# Side-chain swaps in a nanobody against a heavy metal transporter

The target is a heavy metal transporter from Cyanophyceae.

Target sequence: MELKLYVPDMACSACRDTITAAIQAIDPAVTVRADLETKWLQIETTAPEPRVRQVIQRAGYTIKEV

Starting nanobody, numbered sequentially along its chain: EVQLVESGGGLVQAGGSLRLFCAASGFTFSDYFMSWLRQAPGKRREWVALIEDDGSIYYADSVKDRFTISRDNAKNTVSLQMNSLKPEDTAIYFCARSKLPPPGGHFAPDYYWGQGTQVTVSS

Predicted starting complex, target first:
């Protein structure tokens, strides 16, 4: 399953790495691709999207619906 | 030294059941998320089930209602009860631990998985 999420406050590589580590706590086999210019995340996982979104938000980041 | 040792794998007929166990040592077990992942021949490792440090439980859609994850913090074990097994469940099953990064801390991944146990489901 591929998830595409817009995270407008992902400002830098440290933000990307924190988000990636939070998702890896749910799925250690996850693939995360982040574009710091466009603020889009691409996440390949079988883990439930609601939990993936929740750990990103609990890490302090906003997910905006587009 | 962190160790995760999976056991309980084997050959089972479709429709059958199998229970996997994972013995953990070398870390504070109750502080960690515990998960099962699997890797079928020629495919990527995929997440199967998660039980968090607070007991919250999540499953991949492909195993929901057939598999049950549980943990015993007193014995440092996690288990996976697998019912209604299908040939597509054939894989090496890995036990993994993981933890959310601390606020303001180092963001290095904090996960580890074992060597795995083979489950083969014949038709």
């Amino acid at each position: 399953m591929e998830l595409k999420l817009y995270v407008p406050d992902m400002a830098c590589s440290a933000c990307r790495d924190t988000i990636t580590a939070a998702i890896q706590a749910i799925d250690p086999a996850v693939t995360v691709r982040a574009d710091l210019e466009t603020k889009w995340l691409q996440i390949e996982t079988t883990a439930p999207e609601p939990r993936v979104r929740q750990v990103i938000q609990r890490a302090g980041y906003t997910i905006k619906e587009v | 030294e962190v160790q995760l040792v999976e056991s309980g794998g084997g050959l089972v007929q479709a429709g059958g059941s199998l229970r996997l166990f994972c013995a953990a040592s070398g870390f504070t077990f109750s502080d960690y998320f515990m998960s099962w992942l699997r890797q079928a021949p020629g495919k990527r490792r995929e997440w199967v089930a998660l039980i968090e440090d607070d007991g919250s439980i999540y499953y991949a859609d492909s195993v929901k209602d057939r598999f049950t994850i549980s943990r015993d913090n007193a014995k440092n074990t996690v288990s996976l009860q697998m019912n209604s097994l299908k040939p597509e469940d054939t894989a090496i099953y890995f036990c993994a631990r993981s933890k959310l990064p601390p606020p303001g801390g180092h963001f290095a991944p904090d996960y580890y998985w074992g060597q795995g146990t083979q489950v083969t489901v014949s038709s």

All structures here are predicted, and every binding outcome is computed from them rather than measured.

## Gly105→Ser, Ala108→Lys

Q: Neither Gly105 nor Ala108, in the binder's CDR3, touches the target consistently. What do serine and lysine do there?

A: The variant ranks about the same, so the starting design remains the incumbent. The Ser105 backbone hydrogen-bonds to target Thr18, and Lys108 grazes target Ala21. Binder His106 gains target Ala14 while binder Phe107 loses target Asp17, perhaps an even trade.

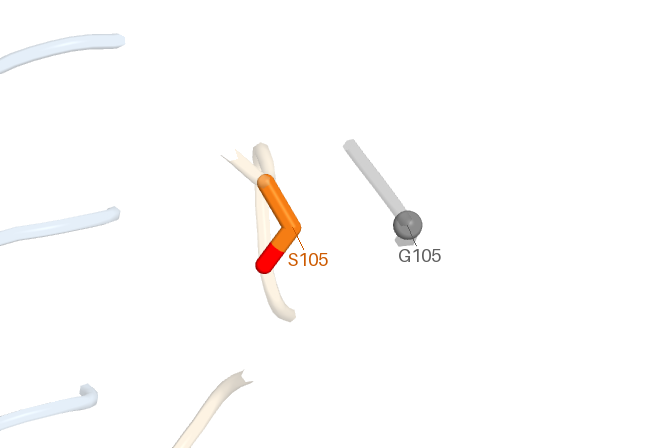
Gly105→Ser, with the old side chain gray and the new orange; target residues, blue in other close-ups, are too distant to draw. Each close-up shows one of several predicted models, with close polar atoms joined by dashes; a bond that most other predictions lack is treated as absent in the text.

## Tyr58→Asp, Ser98→Asn, Phe107→Tyr

Q: Binder Tyr58 (CDR2) rests on target Pro48 and Arg51. In CDR3, Ser98 hydrogen-bonds to the backbone of target Ala25, and Phe107 meets target Asp17. How do these swaps fare?

A: Predicted affinity falls sharply, and the incumbent stays. Asp58 forms a salt bridge with target Arg51, Asn98 bonds to the backbone of target Gln24 instead, and Tyr107 moves to target Ala21. New charge pairing may not repay a lost ring and a shifted loop.

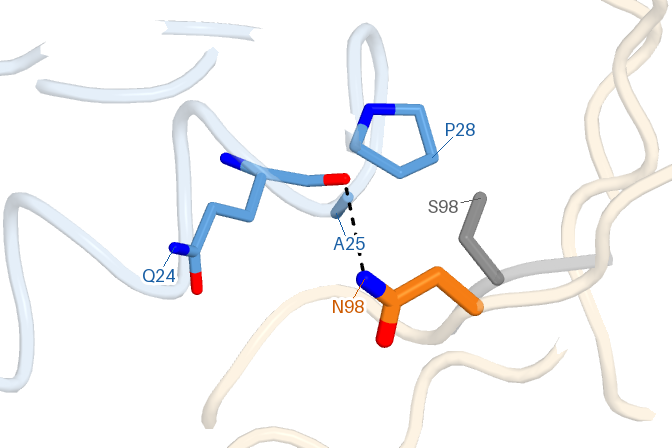
Ser98→Asn beside target Gln24, Ala25 and Pro28.

## Tyr58→Phe, Lys99→Glu, Tyr111→Val

Q: Binder Tyr58 contacts target Pro48 and Arg51. In CDR3, Lys99 skims target Ala25, and Tyr111 covers target Gln24 and Pro28. What follows from swapping all three?

A: The ranking hardly moves, and the swaps are dropped. Phe58 keeps both partners, suggesting that the hydroxyl is dispensable. Glu99 stays peripheral, and Val111 retains only target Pro28.

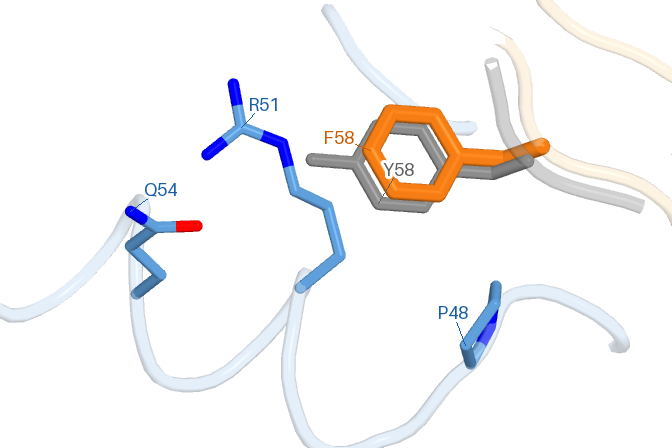
Tyr58→Phe beside target Pro48, Arg51 and Gln54.

## Phe33→His, Ser98→Pro

Q: Binder Phe33 (CDR1) lies against target Ala25 and Ile26, and binder Ser98 bonds to that alanine's backbone. What happens with histidine and proline?

A: The variant ranks far worse and cannot be placed reliably on the target. Histidine is more polar than phenylalanine, while proline lacks a hydroxyl and constrains the backbone. Either could be responsible.

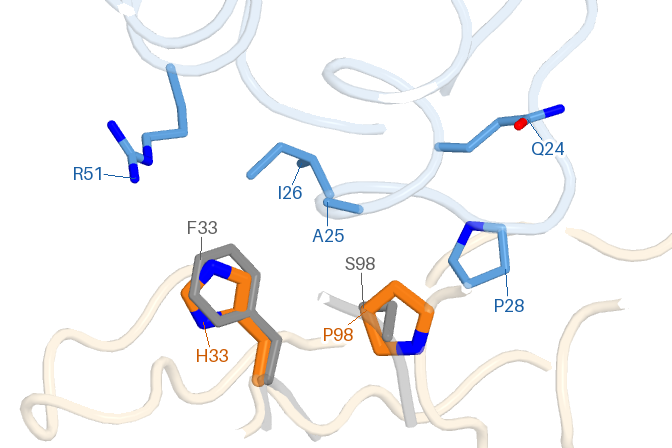
Phe33→His and Ser98→Pro overlaid on the incumbent's pose, near target Ala25 and Ile26.

## Phe33→Glu, Tyr111→Met

Q: Binder Phe33 covers target Ala25 and Ile26, and binder Tyr111 covers target Gln24 and Pro28. What if both rings become flexible chains?

A: This is expected to reduce affinity greatly, and no dependable binding arrangement emerges. A charge beside nonpolar target Ile26 is plausibly costly, though methionine may contribute.

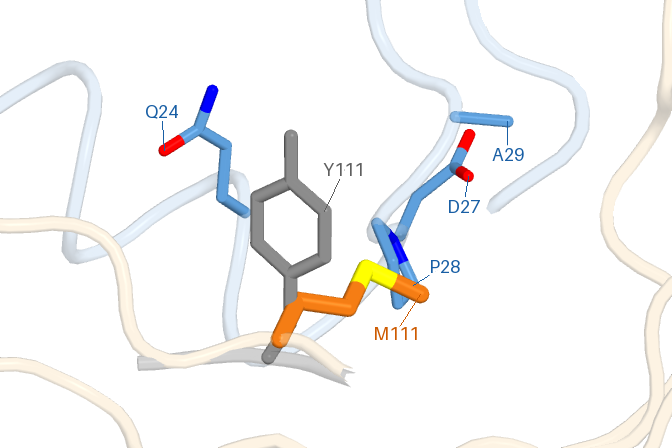
Tyr111→Met overlaid on the incumbent's pose, near target Gln24 and Pro28.

## Phe33→Ile, Glu52→Ser

Q: Binder Phe33 touches target Ala25 and Ile26, while Glu52 in CDR2 forms a salt bridge with target Arg51. How do isoleucine and serine compare?

A: Predicted affinity falls steeply, leaving the binder's placement uncertain. Serine cannot make the salt bridge, and branched isoleucine may fit less well than a flat ring.

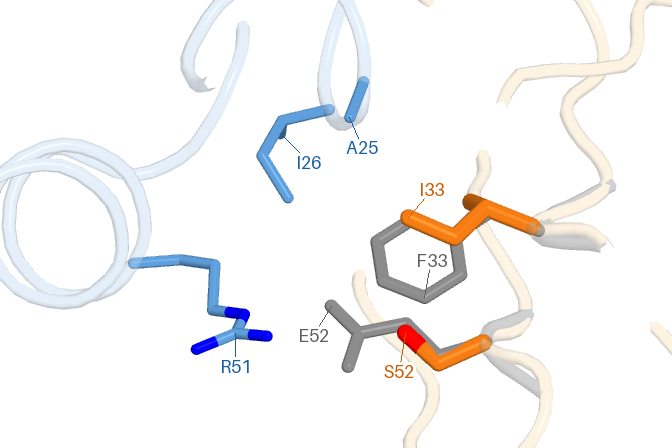
Phe33→Ile and Glu52→Ser overlaid on the incumbent's pose, near target Ala25, Ile26 and Arg51.

## Phe33→Tyr, Ser56→Thr, Pro103→Gln

Q: Binder Phe33 sits on target Ala25 and Ile26, whereas Ser56 (CDR2) and Pro103 (CDR3) have no regular partner. What do these swaps bring?

A: Predicted affinity rises, and this variant becomes the incumbent. Tyr33 keeps its packing and hydrogen-bonds to target Arg51. Gln103 bonds to the backbone of target Arg58, a residue that binder Leu100 now also touches. Thr56 remains uninvolved, so the other two swaps seem the likelier contributors.

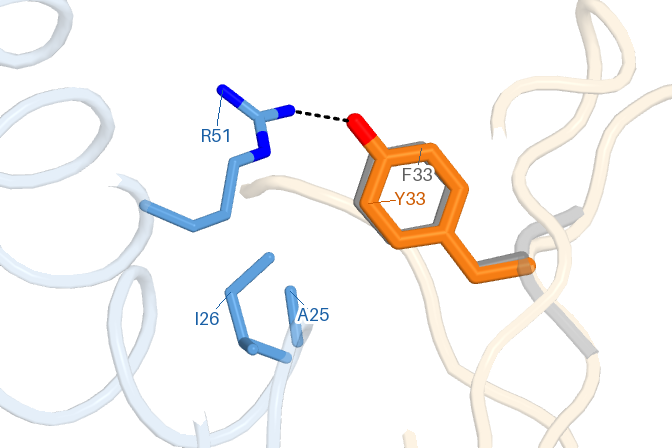
Phe33→Tyr beside target Ala25, Ile26 and Arg51.

## Gln103→Gly, Tyr111→Phe

Q: Binder Gln103 bonds to target Arg58, and binder Tyr111 lies over target Gln24 and Pro28. What does trimming both do?

A: It is expected to hurt badly. Phe111 keeps both partners, but Gly103 and binder Leu100 lose hold of target Arg58. That loss is a plausible cause, although the missing hydroxyl may also matter.

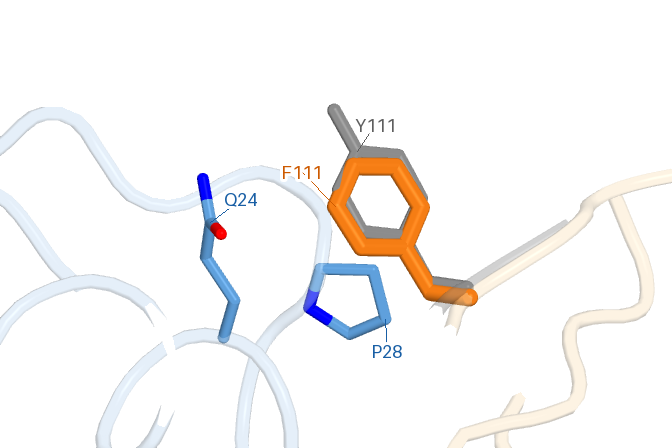
Tyr111→Phe beside target Gln24 and Pro28.

## Ala108→Lys, Tyr111→Ile

Q: Binder Ala108 makes no lasting contact, while binder Tyr111 meets target Gln24 and Pro28. How do lysine and isoleucine fare?

A: The variant ranks better and takes over as incumbent. Ile111 keeps both partners, Lys108 brushes target Ala21, and framework Trp113 gains target Ala29. Compact isoleucine may let the binder settle closer to this target loop, but its effect is not isolated.

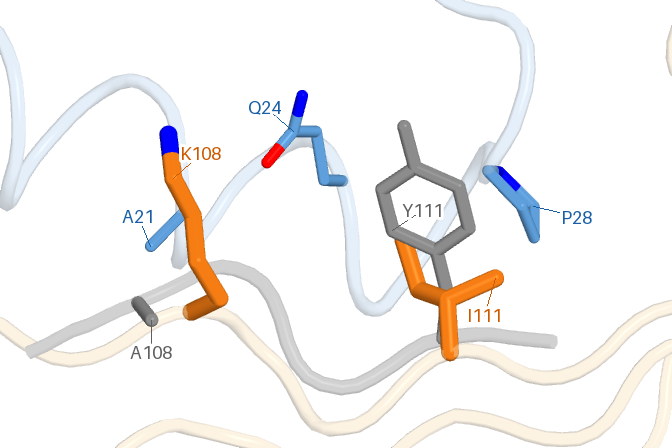
Tyr111→Ile and Ala108→Lys beside target Ala21, Gln24 and Pro28.

## Tyr33→Lys, Tyr58→Ile, Tyr59→Phe

Q: Binder Tyr33 touches target Ile26 and bonds to target Arg51. In CDR2, Tyr58 rests on target Pro48 and Arg51, and Tyr59 just reaches that proline. What if all three change?

A: Predicted affinity falls a long way. Ile58 and Phe59 keep their partners, but Lys33 touches only target Ala25, and binder His106 loses a hydrogen bond to target Thr18. Exchanging a ring for a positive charge near target Arg51 is a likely penalty.

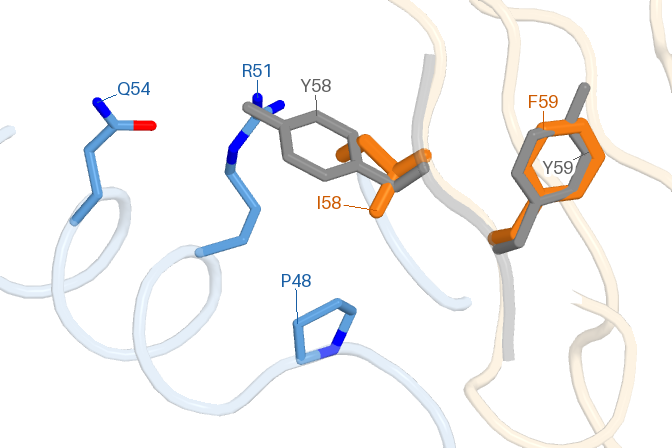
Tyr58→Ile and Tyr59→Phe beside target Pro48, Arg51 and Gln54.

## Glu52→Arg, Pro101→Ala

Q: Binder Glu52 pairs with target Arg51, and Pro101 in CDR3 sits against target Ala21 and Ala22. What do arginine and alanine do?

A: The variant ranks far worse, with no trustworthy placement. Arg52 probably repels target Arg51, and losing proline may loosen the loop.

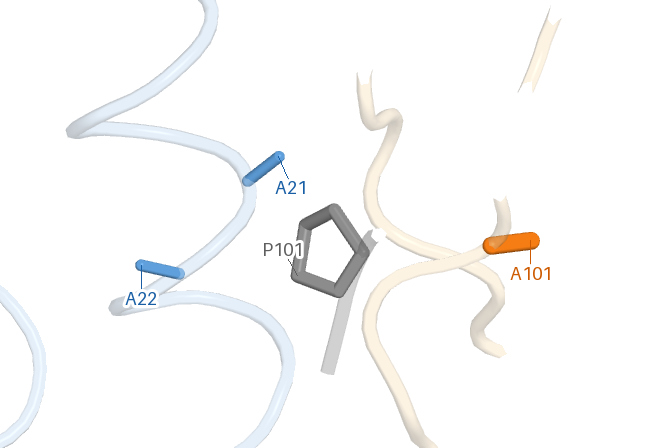
Pro101→Ala overlaid on the incumbent's pose, near target Ala21 and Ala22.

## Ser35→Asn, Ile111→Phe

Q: Binder Ser35 (CDR1) grazes target Ile26 and Pro28, and binder Ile111 contacts target Gln24 and Pro28. What does enlarging both do?

A: It is expected to reduce affinity substantially. Asn35 presses on target Pro28 and Phe111 keeps its partners, but binder Tyr33, His106 and Trp113 lose target Ile26, Thr18 and Ala29, respectively. The added bulk may nudge the binder out of position.

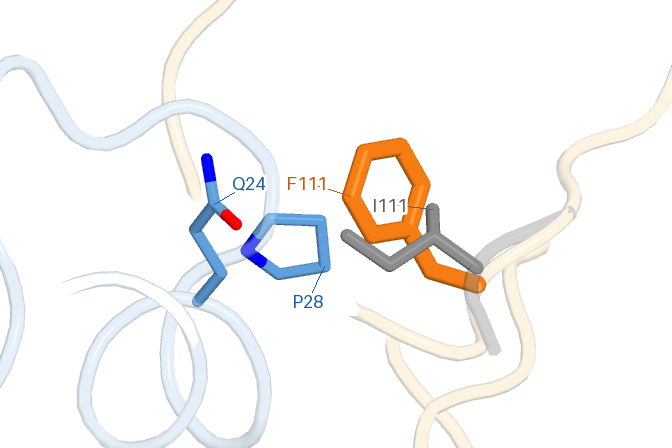
Ile111→Phe beside target Gln24 and Pro28.

## Leu100→Trp, Phe107→Leu

Q: In CDR3, Leu100 nestles among target Ala25, Val55 and Arg58, while Phe107 now skims target Ala21. What if the first grows and the second shrinks?

A: Predicted affinity is essentially unchanged, so the incumbent stays. Trp100 trades target Ala25 for Ala22, and Leu107 remains marginal. Binder Tyr33 moves its hydrogen bond from target Arg51 to Arg58, and binder His106 loses its bond to target Thr18. This patch apparently accommodates a larger hydrophobic group.

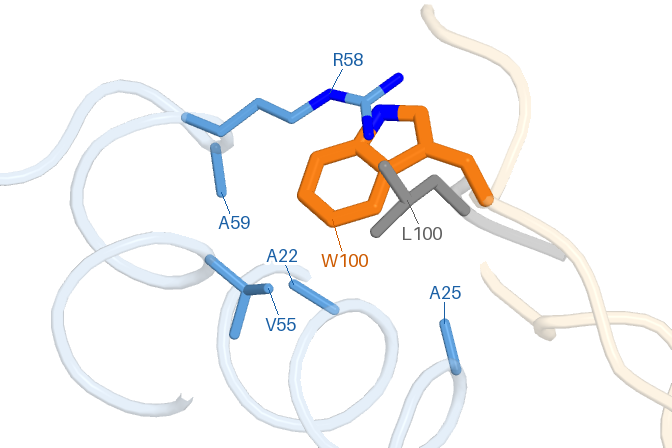
Leu100→Trp among target Ala22, Ala25, Val55 and Arg58.

## Tyr58→Glu, Pro101→Val, Phe107→Leu

Q: Binder Tyr58 covers target Pro48 and Arg51, binder Pro101 meets target Ala21 and Ala22, and binder Phe107 brushes target Ala21. How does this combination fare?

A: It ranks worse. Glu58 retains only target Arg51, Val101 disengages, and Leu107 stays peripheral. Binder Leu100 shifts from target Val55 toward the vacated alanines, and binder Tyr33 and His106 lose hydrogen bonds. Poorer packing is a likely explanation.

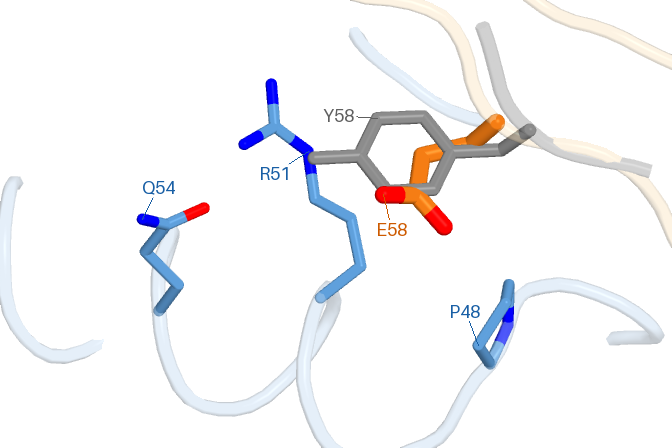
Tyr58→Glu beside target Pro48, Arg51 and Gln54.

## Leu50→Gly, Leu100→Tyr

Q: Binder Leu50 (CDR2) touches target Ile26, and binder Leu100 touches target Ala25, Val55 and Arg58. What comes of glycine and tyrosine?

A: Predicted affinity falls heavily. Gly50 loses contact. Tyr100 leaves target Arg58 and hydrogen-bonds to target Arg51, while binder Tyr33 redirects its bond to the backbone of target Ile26. These bonds probably cannot offset the gap left by Leu50.

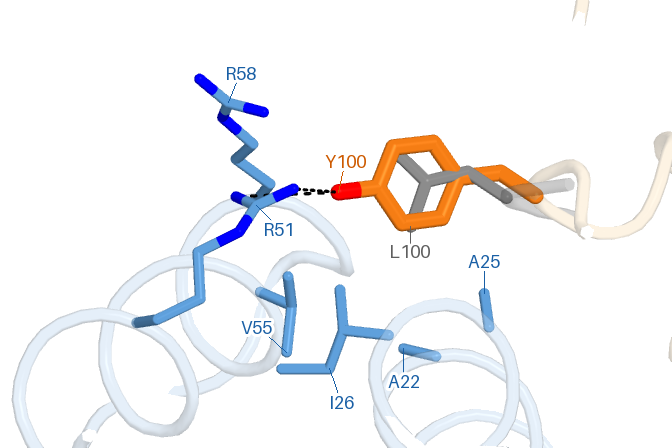
Leu100→Tyr among target Ala25, Arg51, Val55 and Arg58.

## Tyr33→Phe, Gly105→Ser

Q: Binder Tyr33 contacts target Ile26 and bonds to target Arg51, while binder Gly105 just reaches target Thr18. What happens with phenylalanine restored and serine added?

A: The pair is expected to enhance affinity, giving a new incumbent. Phe33 keeps target Ile26 without the hydrogen bond, and Ser105 only grazes target Thr18. The contacts do not explain the gain, but they suggest that bond is dispensable.

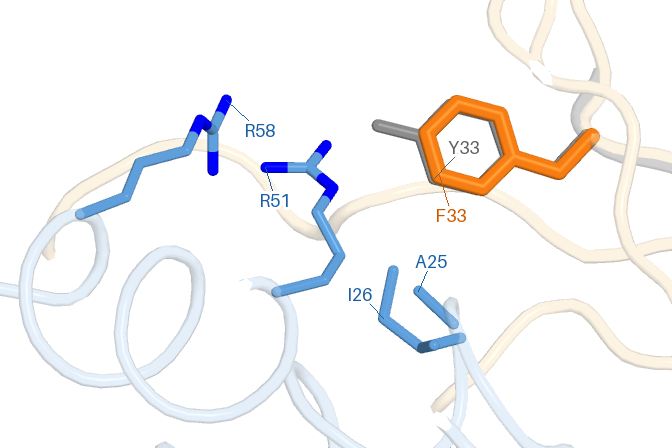
Tyr33→Phe beside target Ala25, Ile26, Arg51 and Arg58.

## Leu50→Trp, Lys99→Leu

Q: Binder Leu50 rests on target Ile26, and binder Lys99 skims target Ala25. How do tryptophan and leucine compare?

A: The variant ranks far worse, and its position on the target is unresolved. Tryptophan may be too large for this space, though Leu99 could share responsibility.

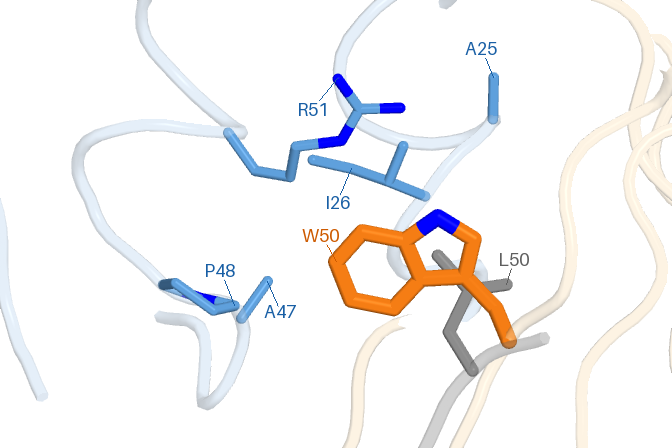
Leu50→Trp overlaid on the incumbent's pose, near target Ile26, Pro48 and Arg51.

## The swaps carried forward

The best design carries Ser56→Thr, Pro103→Gln, Gly105→Ser, Ala108→Lys and Tyr111→Ile, with position 33 back to phenylalanine. It ranks far better than the start, and its interface is predicted with confidence.

Final sequence: EVQLVESGGGLVQAGGSLRLFCAASGFTFSDYFMSWLRQAPGKRREWVALIEDDGTIYYADSVKDRFTISRDNAKNTVSLQMNSLKPEDTAIYFCARSKLPPQGSHFKPDIYWGQGTQVTVSS

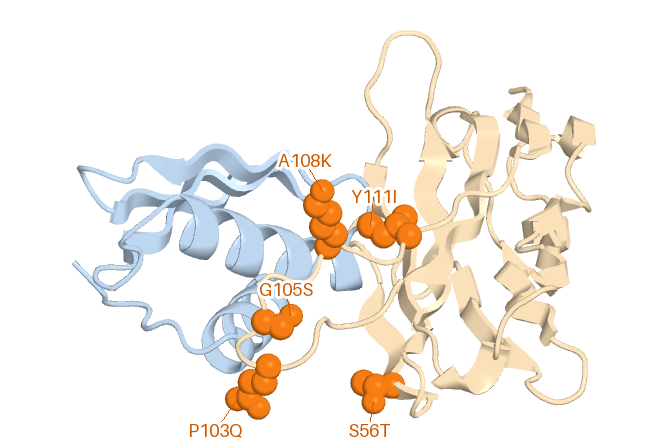
The final complex, with the target pale blue, the binder pale orange and side chains that differ from the start as orange spheres.

## What this target wants from a binder

The predictions favor nonpolar cover for the helix end at target Ala25 and Ile26, supplied by phenylalanine or tyrosine at binder position 33 and leucine at 50, with Ser98 bonding to the target backbone. They also favor binder Glu52 opposite target Arg51 and an aromatic ring at binder position 58 over target Pro48.

In CDR3, they favor leucine or tryptophan at 100 near target Val55, proline at 101 against the helical alanines, glutamine at 103 reaching target Arg58, and isoleucine at 111 beside target Pro28. Framework Leu37, Trp47 and Trp113 contact the target's loops, and framework Arg44 pairs with target Glu44, though no variant tests these.

Designs rank worse with a charge at binder position 33, glycine or tryptophan at 50, no acid at 52, a replacement for Ser98 or Pro101, or phenylalanine at 111. Because swaps always come in groups, each preference is an inference. Overall, the predictions favor preserving snug packing over adding polar contacts at its expense.